# Substitutions in a minibinder against XisI

The target was the XisI protein from Nostocales.

Target sequence: MDKLEQYRNIIKKILTEYYEMSNTQISKKYEFEVSERLAIDENRDQYIWFRFGWDDKKQIQHIIIYLTIKNGKVWVEEDATDLCIVDDLLSAGIPQNDIVLGFHHPSKRVFTEFATA

Starting binder sequence: SMANATKEEIKAAINLVKIFPRPIFTIGEKKFITDLVPESQKEKARIILEGKDKAARKKAKEELIAFLESQLQ

The predicted pose of the binder on its target:
Amino acid sequence: MDKLEQYRNIIKKILTEYYEMSNTQISKKYEFEVSERLAIDENRDQYIWFRFGWDDKKQIQHIIIYLTIKNGKVWVEEDATDLCIVDDLLSAGIPQNDIVLGFHHPSKRVFTEFATA
Amino acid sequence: SMANATKEEIKAAINLVKIFPRPIFTIGEKKFITDLVPESQKEKARIILEGKDKAARKKAKEELIAFLESQLQ
């Protein structure tokens, strides 16, 4: 299995686990129309866990985690959780030099131990 | 005492408290967590779900998770 196929499998596994941890039957019990969605496009390497719908009278549209693969590296574009998906990516075997903190402005990435691009 | 809570409900509460910061919790999730926990834990739940102090929320999260995990054993 090549490197990028391994990265795709790691991303899908971790993101699916997070989605399943959050996706409960609570909305049925409390009668709100908020959906958890997991959108995976392996052809374009877009991996998105998001929430959308109506939390009573408030419309919500939240990207919770957004990952991509670009130029052989995993980009963390968004992590709105109190977890740290970067730690899980490292623990699963994705090297530090193959992770980009996309939520940082490019000029700030040089101050981290992760790849700048 | 959590005599009326199922193990599945306790695990779901642990997961939600671990995953989400205050701005992400839905009204349904707030009610689920608040109704699930006993009176002794409701102030920790309130701090996690509604509090503005990051340090107080972090401490309350750690304590509530430890309490909920103890109820699974």
């Amino acid at each position: 299995m090549d490197k990028l196929e391994q990265y795709r499998n790691i991303i899908k596994k971790i993101l699916t686990e997070y989605y399943e941890m959050s996706n409960t039957q609570i909305s049925k019990k409390y009668e709100f129309e908020v959906s958890e969605r997991l959108a995976i496009d392996e052809n374009r390497d877009q991996y998105i866990w998001f929430r959308f719908g109506w939390d009573d009278k408030k419309q919500i549209q939240h990207i919770i985690i957004y990952l991509t693969i670009k130029n052989g590296k995993v980009w963390v574009e968004e992590d709105a959780t109190d977890l740290c998906i970067v730690d899980d990516l490292l623990s699963a075997g994705i090297p530090q030099n193959d992770i980009v903190l996309g939520f940082h402005h490019p000029s700030k990435r040089v101050f981290t131990e992760f790849a700048t691009a | 005492s959590m005599a009326n809570a199922t193990k599945e409900e306790i695990k779901a509460a642990i997961n939600l408290v671990k995953i989400f910061p205050r701005p992400i919790f839905t009204i349904g999730e707030k009610k689920f967590i608040t109704d699930l926990v006993p009176e002794s834990q409701k102030e920790k739940a309130r701090i996690i779900l509604e509090g503005k102090d990051k340090a107080a929320r972090k401490k309350a999260k750690e304590e509530l998770i430890a309490f909920l995990e103890s109820q699974l054993q």

All structures and outcomes here were computed, and none was confirmed by experiment.

## N15K, I27E and G28Q

In the prediction, N15K, I27E and G28Q together appeared neutral, so the starting design remained the baseline. In the binder's second helix, Gln28 reached further than glycine had, lying against target Phe32 and hydrogen bonding to the backbone of target Glu31 and Glu33. Binder Glu27 kept the backbone hydrogen bond to target Asp55 but brought a like charge close to it, while Lys15 in the first helix added a contact with target Thr24. Gains and costs may have cancelled.

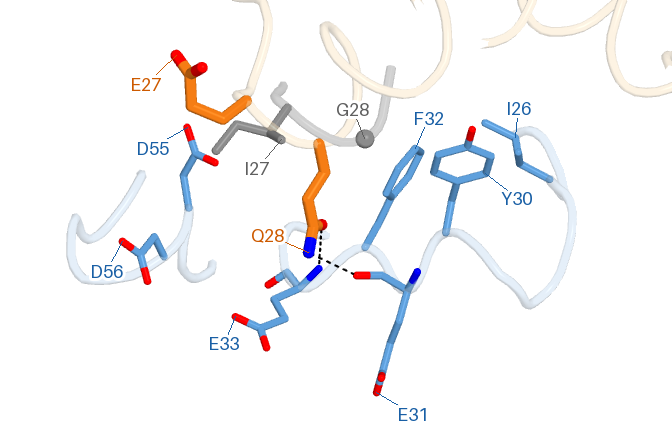
G28Q and I27E near target Glu31, Phe32, Glu33 and Asp55, with old side chains in gray, new ones in orange and target residues in blue. These views use one predicted model apiece and draw its polar contacts as dashes; the text goes by what most predictions agree on, which may be fewer bonds.

## T26H and K61Y

When introduced into this binder, T26H and K61Y severely impaired predicted binding. In the baseline, the binder's loop residue Thr26 rested against target Val34 and Asp55, and Lys61, in its fourth helix, formed a salt bridge with target Asp82. The candidate could not be placed reliably on the target, leaving no new contacts to interpret.

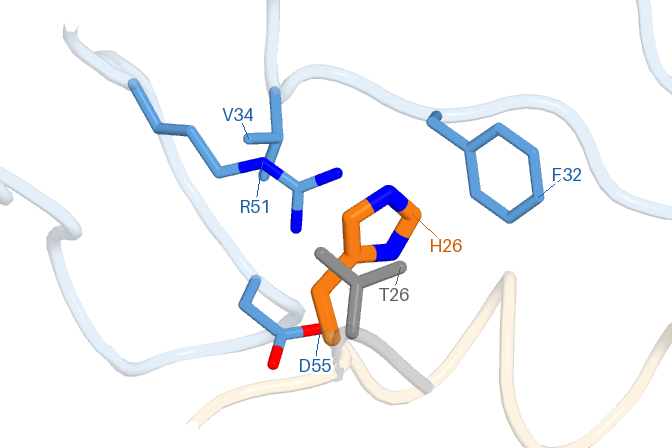
T26H beside target Phe32, Val34, Arg51 and Asp55.

## P21R, E29Y and K31V

Per the model, P21R, E29Y and K31V probably impaired recognition of the target, and by a wide margin. Binder Pro21 had sat against target Thr81 and Asp82; arginine there made backbone hydrogen bonds and a salt bridge with that same target loop. Binder Val31 kept the contact with target Tyr30, but Tyr29 gave up glutamate's salt bridge to target Arg51 and found no lasting partner. Losing proline's rigidity or adding bulk at position 29 may have outweighed the new bonds.

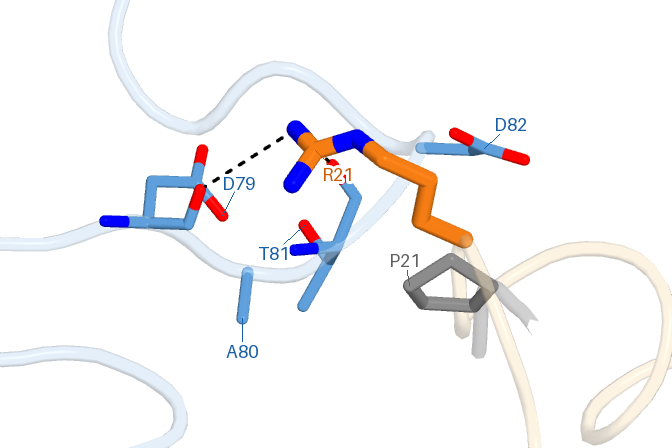
P21R with target Asp79, Ala80, Thr81 and Asp82.

## L16I, I19H and E29Q

Carrying L16I, I19H and E29Q, the binder was predicted to bind far worse than the baseline. Ile19, at the end of its first helix, had nestled among target Met21, Ser22, Trp49, Thr81 and Leu83, of which histidine retained only Met21 and Leu83. Binder Gln29 lost the salt bridge to target Arg51, and position 16 stayed peripheral. A polar ring in a largely hydrophobic pocket was a plausible cause, though it was not tested alone.

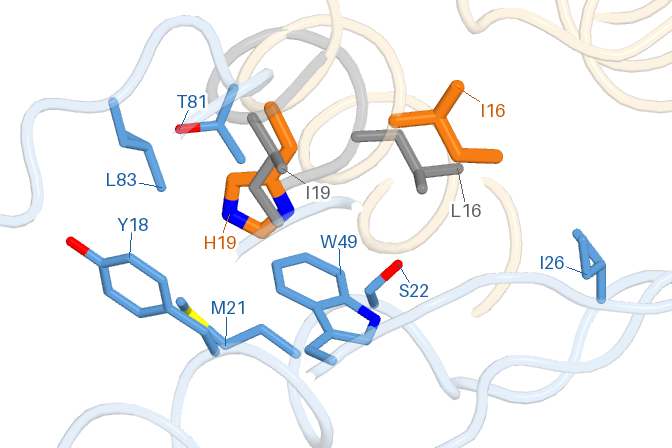
I19H and L16I among target Met21, Ser22, Ile26, Trp49, Thr81 and Leu83.

## K61Y

Modelled engagement of the target by the K61Y variant waned sharply. Tyrosine still touched target Asp82 and hydrogen bonded to it, but the salt bridge was gone. The backbone hydrogen bond with Asp82 also shifted from binder Ile19 to Lys18, and Ile19 lost contact with target Thr81. The positive charge probably helped hold this region in register, and its loss could also account for the earlier result with T26H.

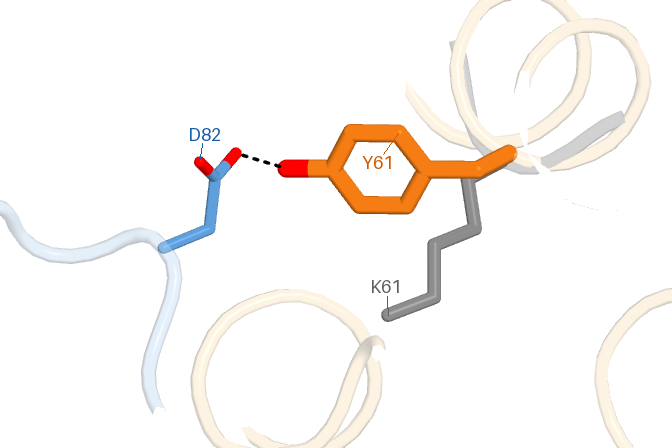
K61Y beside target Asp82, with the old binder laid onto the new pose.

## G28D

Edited by G28D, the binder was expected to bind more strongly, and this candidate became the baseline. Where glycine had only grazed the target, Asp28 lay against target Phe32 and hydrogen bonded to the backbone of target Glu33. Elsewhere, binder Glu9 gained a hydrogen bond to target Tyr30, and the binder's Phe32 met the target's Phe32. A short side chain may have seated the helix better against this loop. Gln28 had made similar contacts in a neutral combination, however, so those contacts alone did not guarantee a gain.

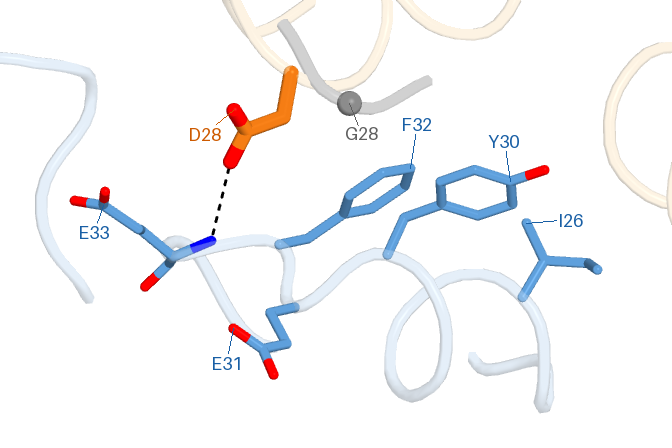
G28D with target Ile26, Tyr30, Glu31, Phe32 and Glu33.

## E8Y, E9F and K61N

In the computed complex, E8Y, E9F and K61N appeared to compromise binding badly. No trustworthy arrangement of the two chains emerged. Binder Glu8 had been marginal, but Glu9 had touched target Ile26, paired with target Lys29 and hydrogen bonded to target Tyr30. Phenylalanine could supply neither polar interaction, and removing binder Lys61 again probably added to the damage.

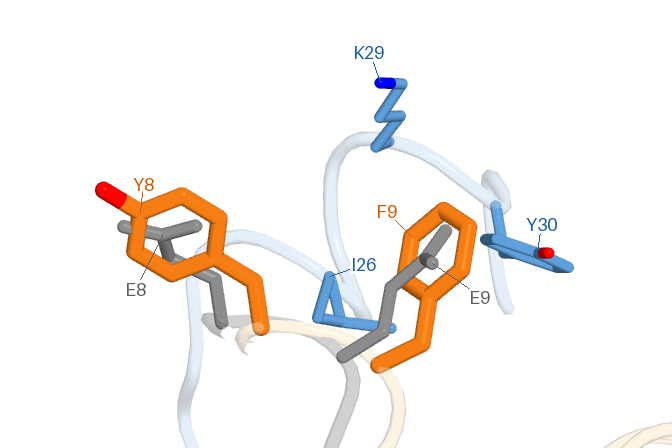
E9F and E8Y near target Ile26, Lys29 and Tyr30.

## I19N

Introduced on its own, I19N greatly weakened predicted binding. Asparagine preserved the backbone hydrogen bond with target Asp82 and added a bond to target Ser22, but it lost isoleucine's close fit against target Met21, Thr81 and Leu83. The pocket seemed to need nonpolar bulk, for which a new hydrogen bond was poor compensation.

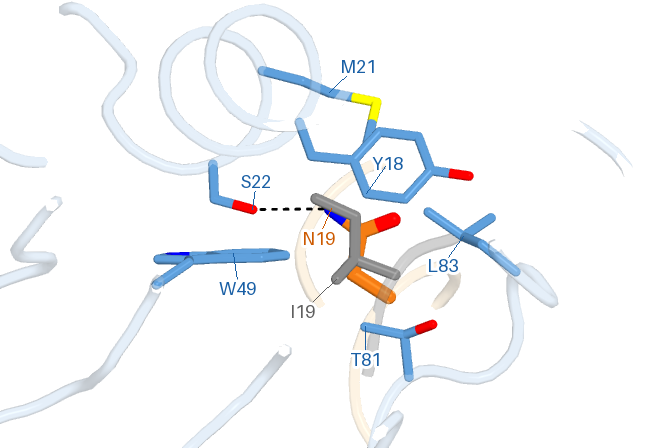
I19N among target Tyr18, Met21, Ser22, Trp49, Thr81 and Leu83.

## N15K, D28A and E29Y

According to the model, N15K, D28A and E29Y probably did serious harm to recognition. The binder's placement was too uncertain to read contacts from. Alanine could not reproduce the hydrogen bond from binder Asp28 to the backbone of target Glu33, nor tyrosine the salt bridge from binder Glu29 to target Arg51, but the share of each substitution remained unknown.

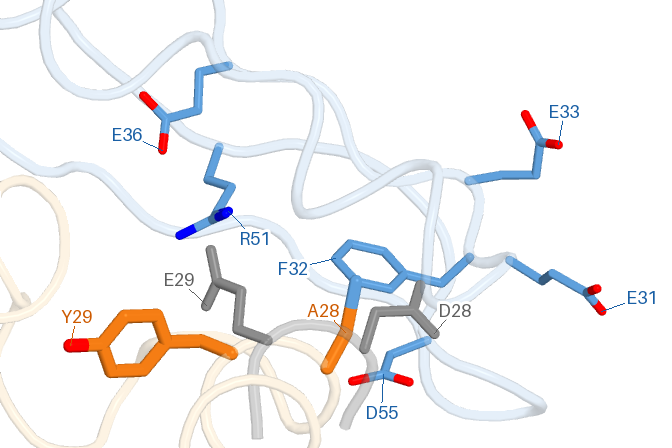
E29Y and D28A beside target Phe32, Glu33, Glu36 and Arg51.

## P21N and E29T

With P21N and E29T, the modelled binder bound much worse than the baseline. Its Asn21 still met target Asp82 but no longer Thr81, and its Thr29 made no persistent contact where glutamate had reached target Phe32 and Arg51. Contacts that had arrived with G28D also disappeared. A more flexible loop, a side chain too short at position 29, or both could have been responsible.

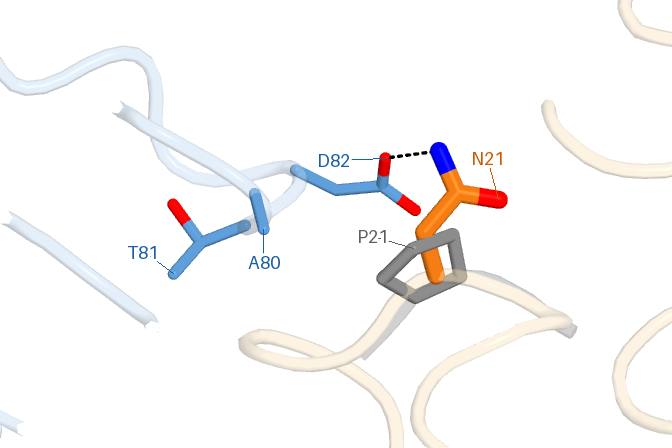
P21N with target Ala80, Thr81 and Asp82.

## E8K

Predicted engagement by the E8K variant persisted essentially unchanged, and the substitution was not kept. Glutamate had only skimmed target Ile26, whereas lysine leaned on target Gln25. Binder Asp28 lost its hydrogen bond to target Glu33 without evident net cost. Tolerance of a charge reversal suggested that this first-helix position contributed little.

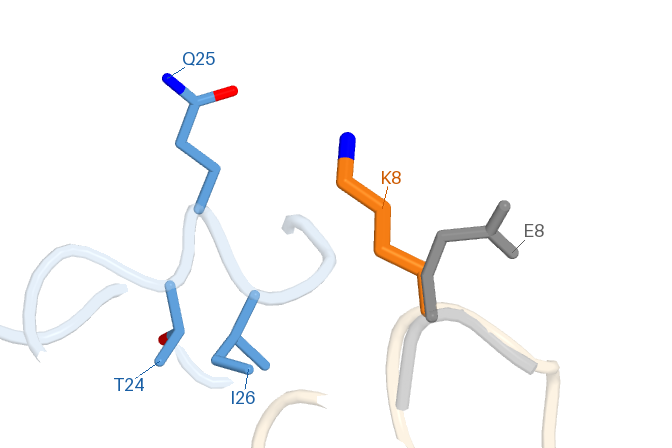
E8K near target Thr24, Gln25 and Ile26.

## F32M

After F32M, the binder was expected to bind about as strongly, so the baseline stood. The aromatic ring in its second helix had contacted target Ile26, Tyr30 and Phe32, while methionine reached only Tyr30. Meanwhile, binder Ile24 picked up target His62 and Ile64. Either that compensated or a flexible hydrophobic side chain was sufficient here.

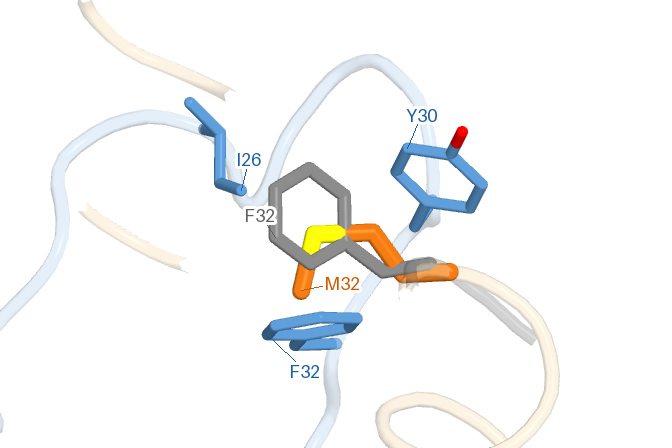
Binder F32M beside target Ile26, Tyr30 and Phe32.

## E8L and I19S

As modelled, E8L and I19S appeared to compromise binding heavily. Binder Leu8 had no stable partner, and Ser19 only brushed target Met21, Ser22, Thr81 and Leu83, against which isoleucine had fitted closely. Since position 8 had tolerated lysine and position 19 had not tolerated asparagine, the small, polar serine was the likelier cause.

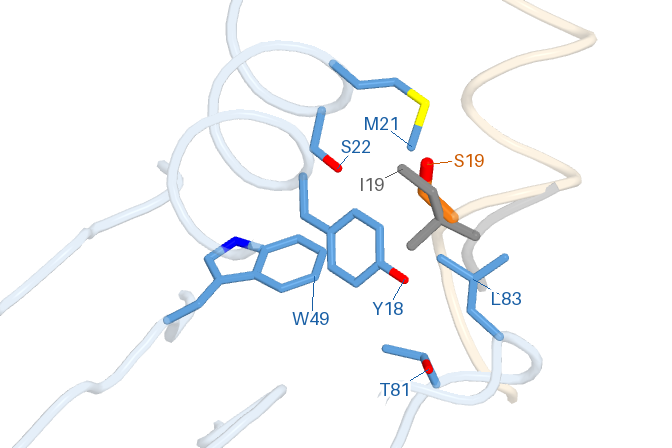
I19S among target Met21, Ser22, Trp49, Thr81 and Leu83.

## F20V

Placed in the binder's loop, F20V strongly impaired computed binding. Phenylalanine had spanned target Ser22, Trp49, Arg51 and Ile64, but valine reached only Arg51. Its neighbor, binder Ile19, also lost its contact with target Thr81 and its backbone bond with target Asp82. Hydrophobic character alone was apparently insufficient, and the site probably needed the reach and flat face of the ring.

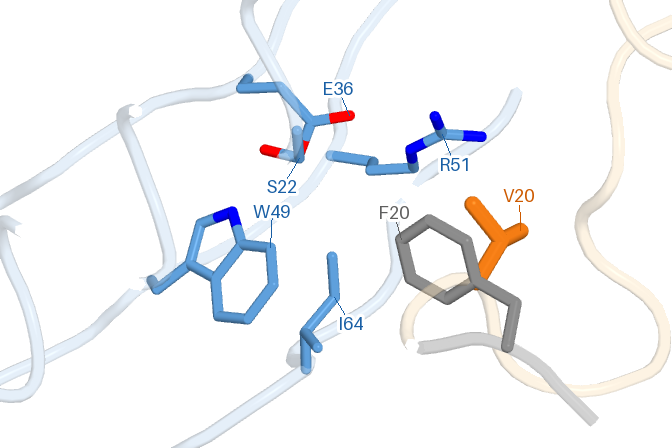
F20V with target Ser22, Trp49, Arg51 and Ile64.

## F20H, I27Y and K61N

Per the model, F20H, I27Y and K61N probably impaired recognition severely. Binder His20 left phenylalanine's partners to hydrogen bond with target Asp82, which binder Asn61 now scarcely reached. Binder Tyr27 retained the backbone bond to target Asp55 but lost isoleucine's packing against target Asp55 and Asp56. Positions 20 and 61 had each been sensitive alone, so either could have driven the loss.

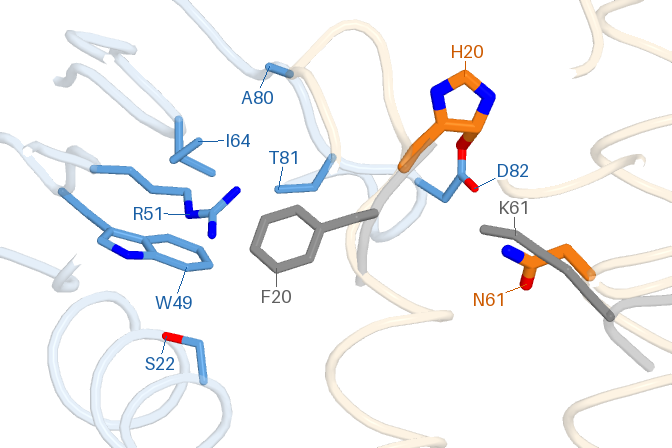
F20H and K61N near target Trp49, Arg51, Ile64 and Asp82.

## E9D, K18R and I24Y

Carrying E9D, K18R and I24Y, the binder was predicted to bind better than the baseline, and all three were carried forward with G28D. Binder Asp9 exchanged glutamate's salt bridge to target Lys29 for hydrogen bonds to the side chain and backbone of target Ser27. Binder Arg18 lay against target Met21 and Leu83, where lysine had made little contact.

In the binder's loop, Tyr24 kept the backbone hydrogen bond to target Arg51 and spread its ring over target His62, Ile64 and Ala80. Any of the three could have contributed to the gain, which came even though binder Phe20 lost contact with target Ser22 and Trp49.

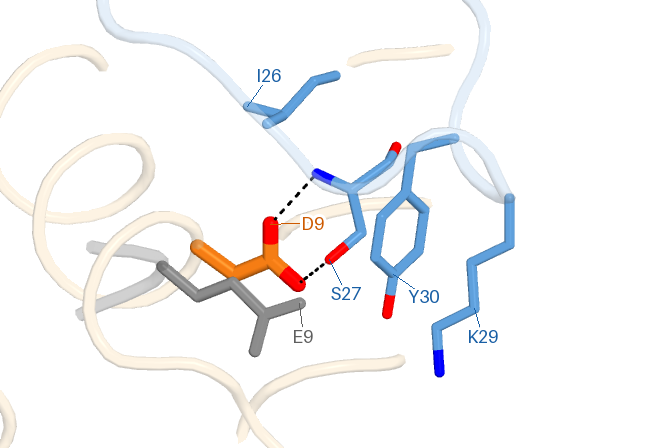
E9D beside target Ile26, Ser27, Lys29 and Tyr30.

## E29Q and L49F

Computed engagement intensified with E29Q and L49F, and this candidate became the baseline. Binder Glu29 had paired with target Arg51 while sitting close to the like charge of target Glu36. Glutamine gave up both interactions and stayed against target Phe32, and binder Phe20 regained target Trp49.

Relief of repulsion was a reasonable explanation, and it would point away from E29Q as the cause of the earlier loss alongside I19H. Position 49, in the binder's third helix, had no consistent target contact before or after, although an indirect effect of L49F could not be excluded.

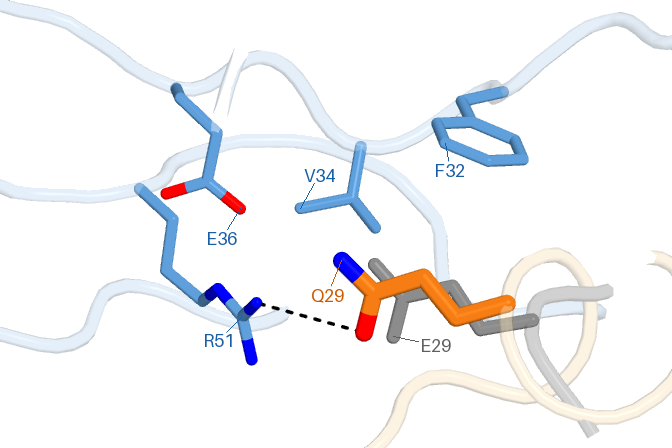
E29Q with target Phe32, Val34, Glu36 and Arg51.

## A12K, N15K and R22N

Edited by A12K, N15K and R22N, the binder was expected to bind far less strongly. Its Lys12 kept alanine's contact with target Thr24 and added a hydrogen bond to the backbone of target Gln25. However, binder Lys15 lost asparagine's bond to Thr24, and binder Asp9 lost its hold on target Ser27. Binder position 22 had no regular target partner in either form. The lysines may have displaced the first helix from this target loop, though neither was tested alone.

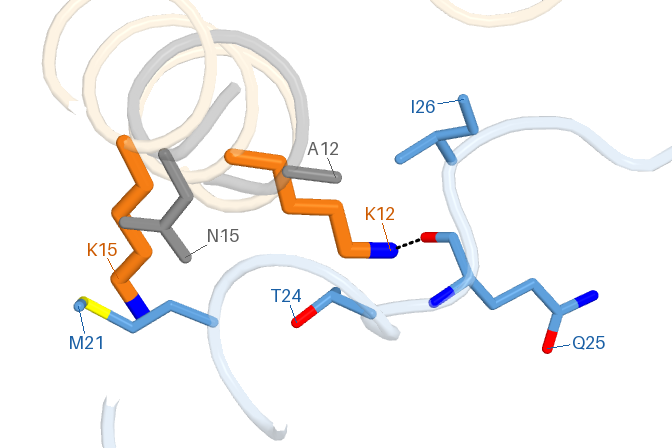
A12K and N15K near target Met21, Thr24, Gln25 and Ile26.

## The final design and what XisI wants from a binder

The best design was the candidate that added E29Q and L49F to G28D, E9D, K18R and I24Y. Its predicted binding was far better than that of the starting design, and its interface was modelled with confidence.

Final binder sequence: SMANATKEDIKAAINLVRIFPRPYFTIDQKKFITDLVPESQKEKARIIFEGKDKAARKKAKEELIAFLESQLQ

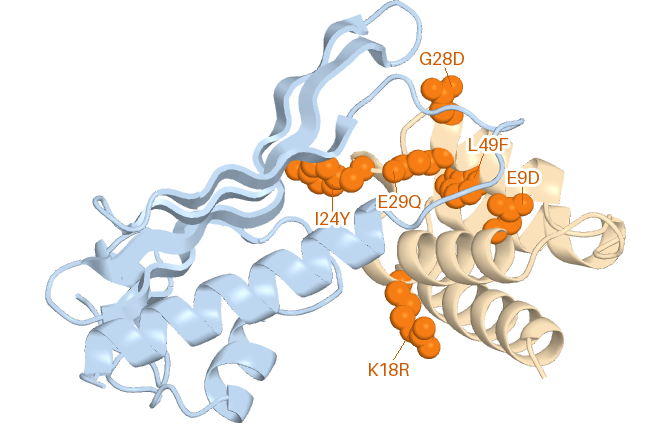
The whole final complex, with the target in pale blue, the binder in pale orange and side chains that differ from the start as orange spheres.

The predictions favored keeping three binder anchors. These were a branched hydrophobic Ile19 in the pocket around target Met21 and Leu83, an aromatic Phe20 against target Trp49, Arg51 and Ile64, and a positive Lys61 paired with target Asp82. A single substitution at each caused a large predicted loss. Backbone hydrogen bonds from binder positions 19, 24 and 27 to target Asp82, Arg51 and Asp55, respectively, accompanied these anchors.

Around them, the predictions favored aspartate at binder position 28, beside target Phe32 and Glu33, which was the only gain traced to one substitution. In combinations, they also favored a short hydrogen bond acceptor at 9 for target Ser27, an aromatic ring at 24 over target Ile64 and Ala80, and a neutral glutamine at 29 near target Glu36. Binder Arg18 and Phe49 came along without an established role, while position 8 tolerated lysine and position 32 methionine.

The predictions disfavored polar residues at binder position 19, a smaller or more polar side chain at 20, and loss of the charge at 61. On the weaker evidence of combined substitutions, they also argued against replacing Pro21, putting tyrosine or threonine at 29, or placing lysines at both 12 and 15.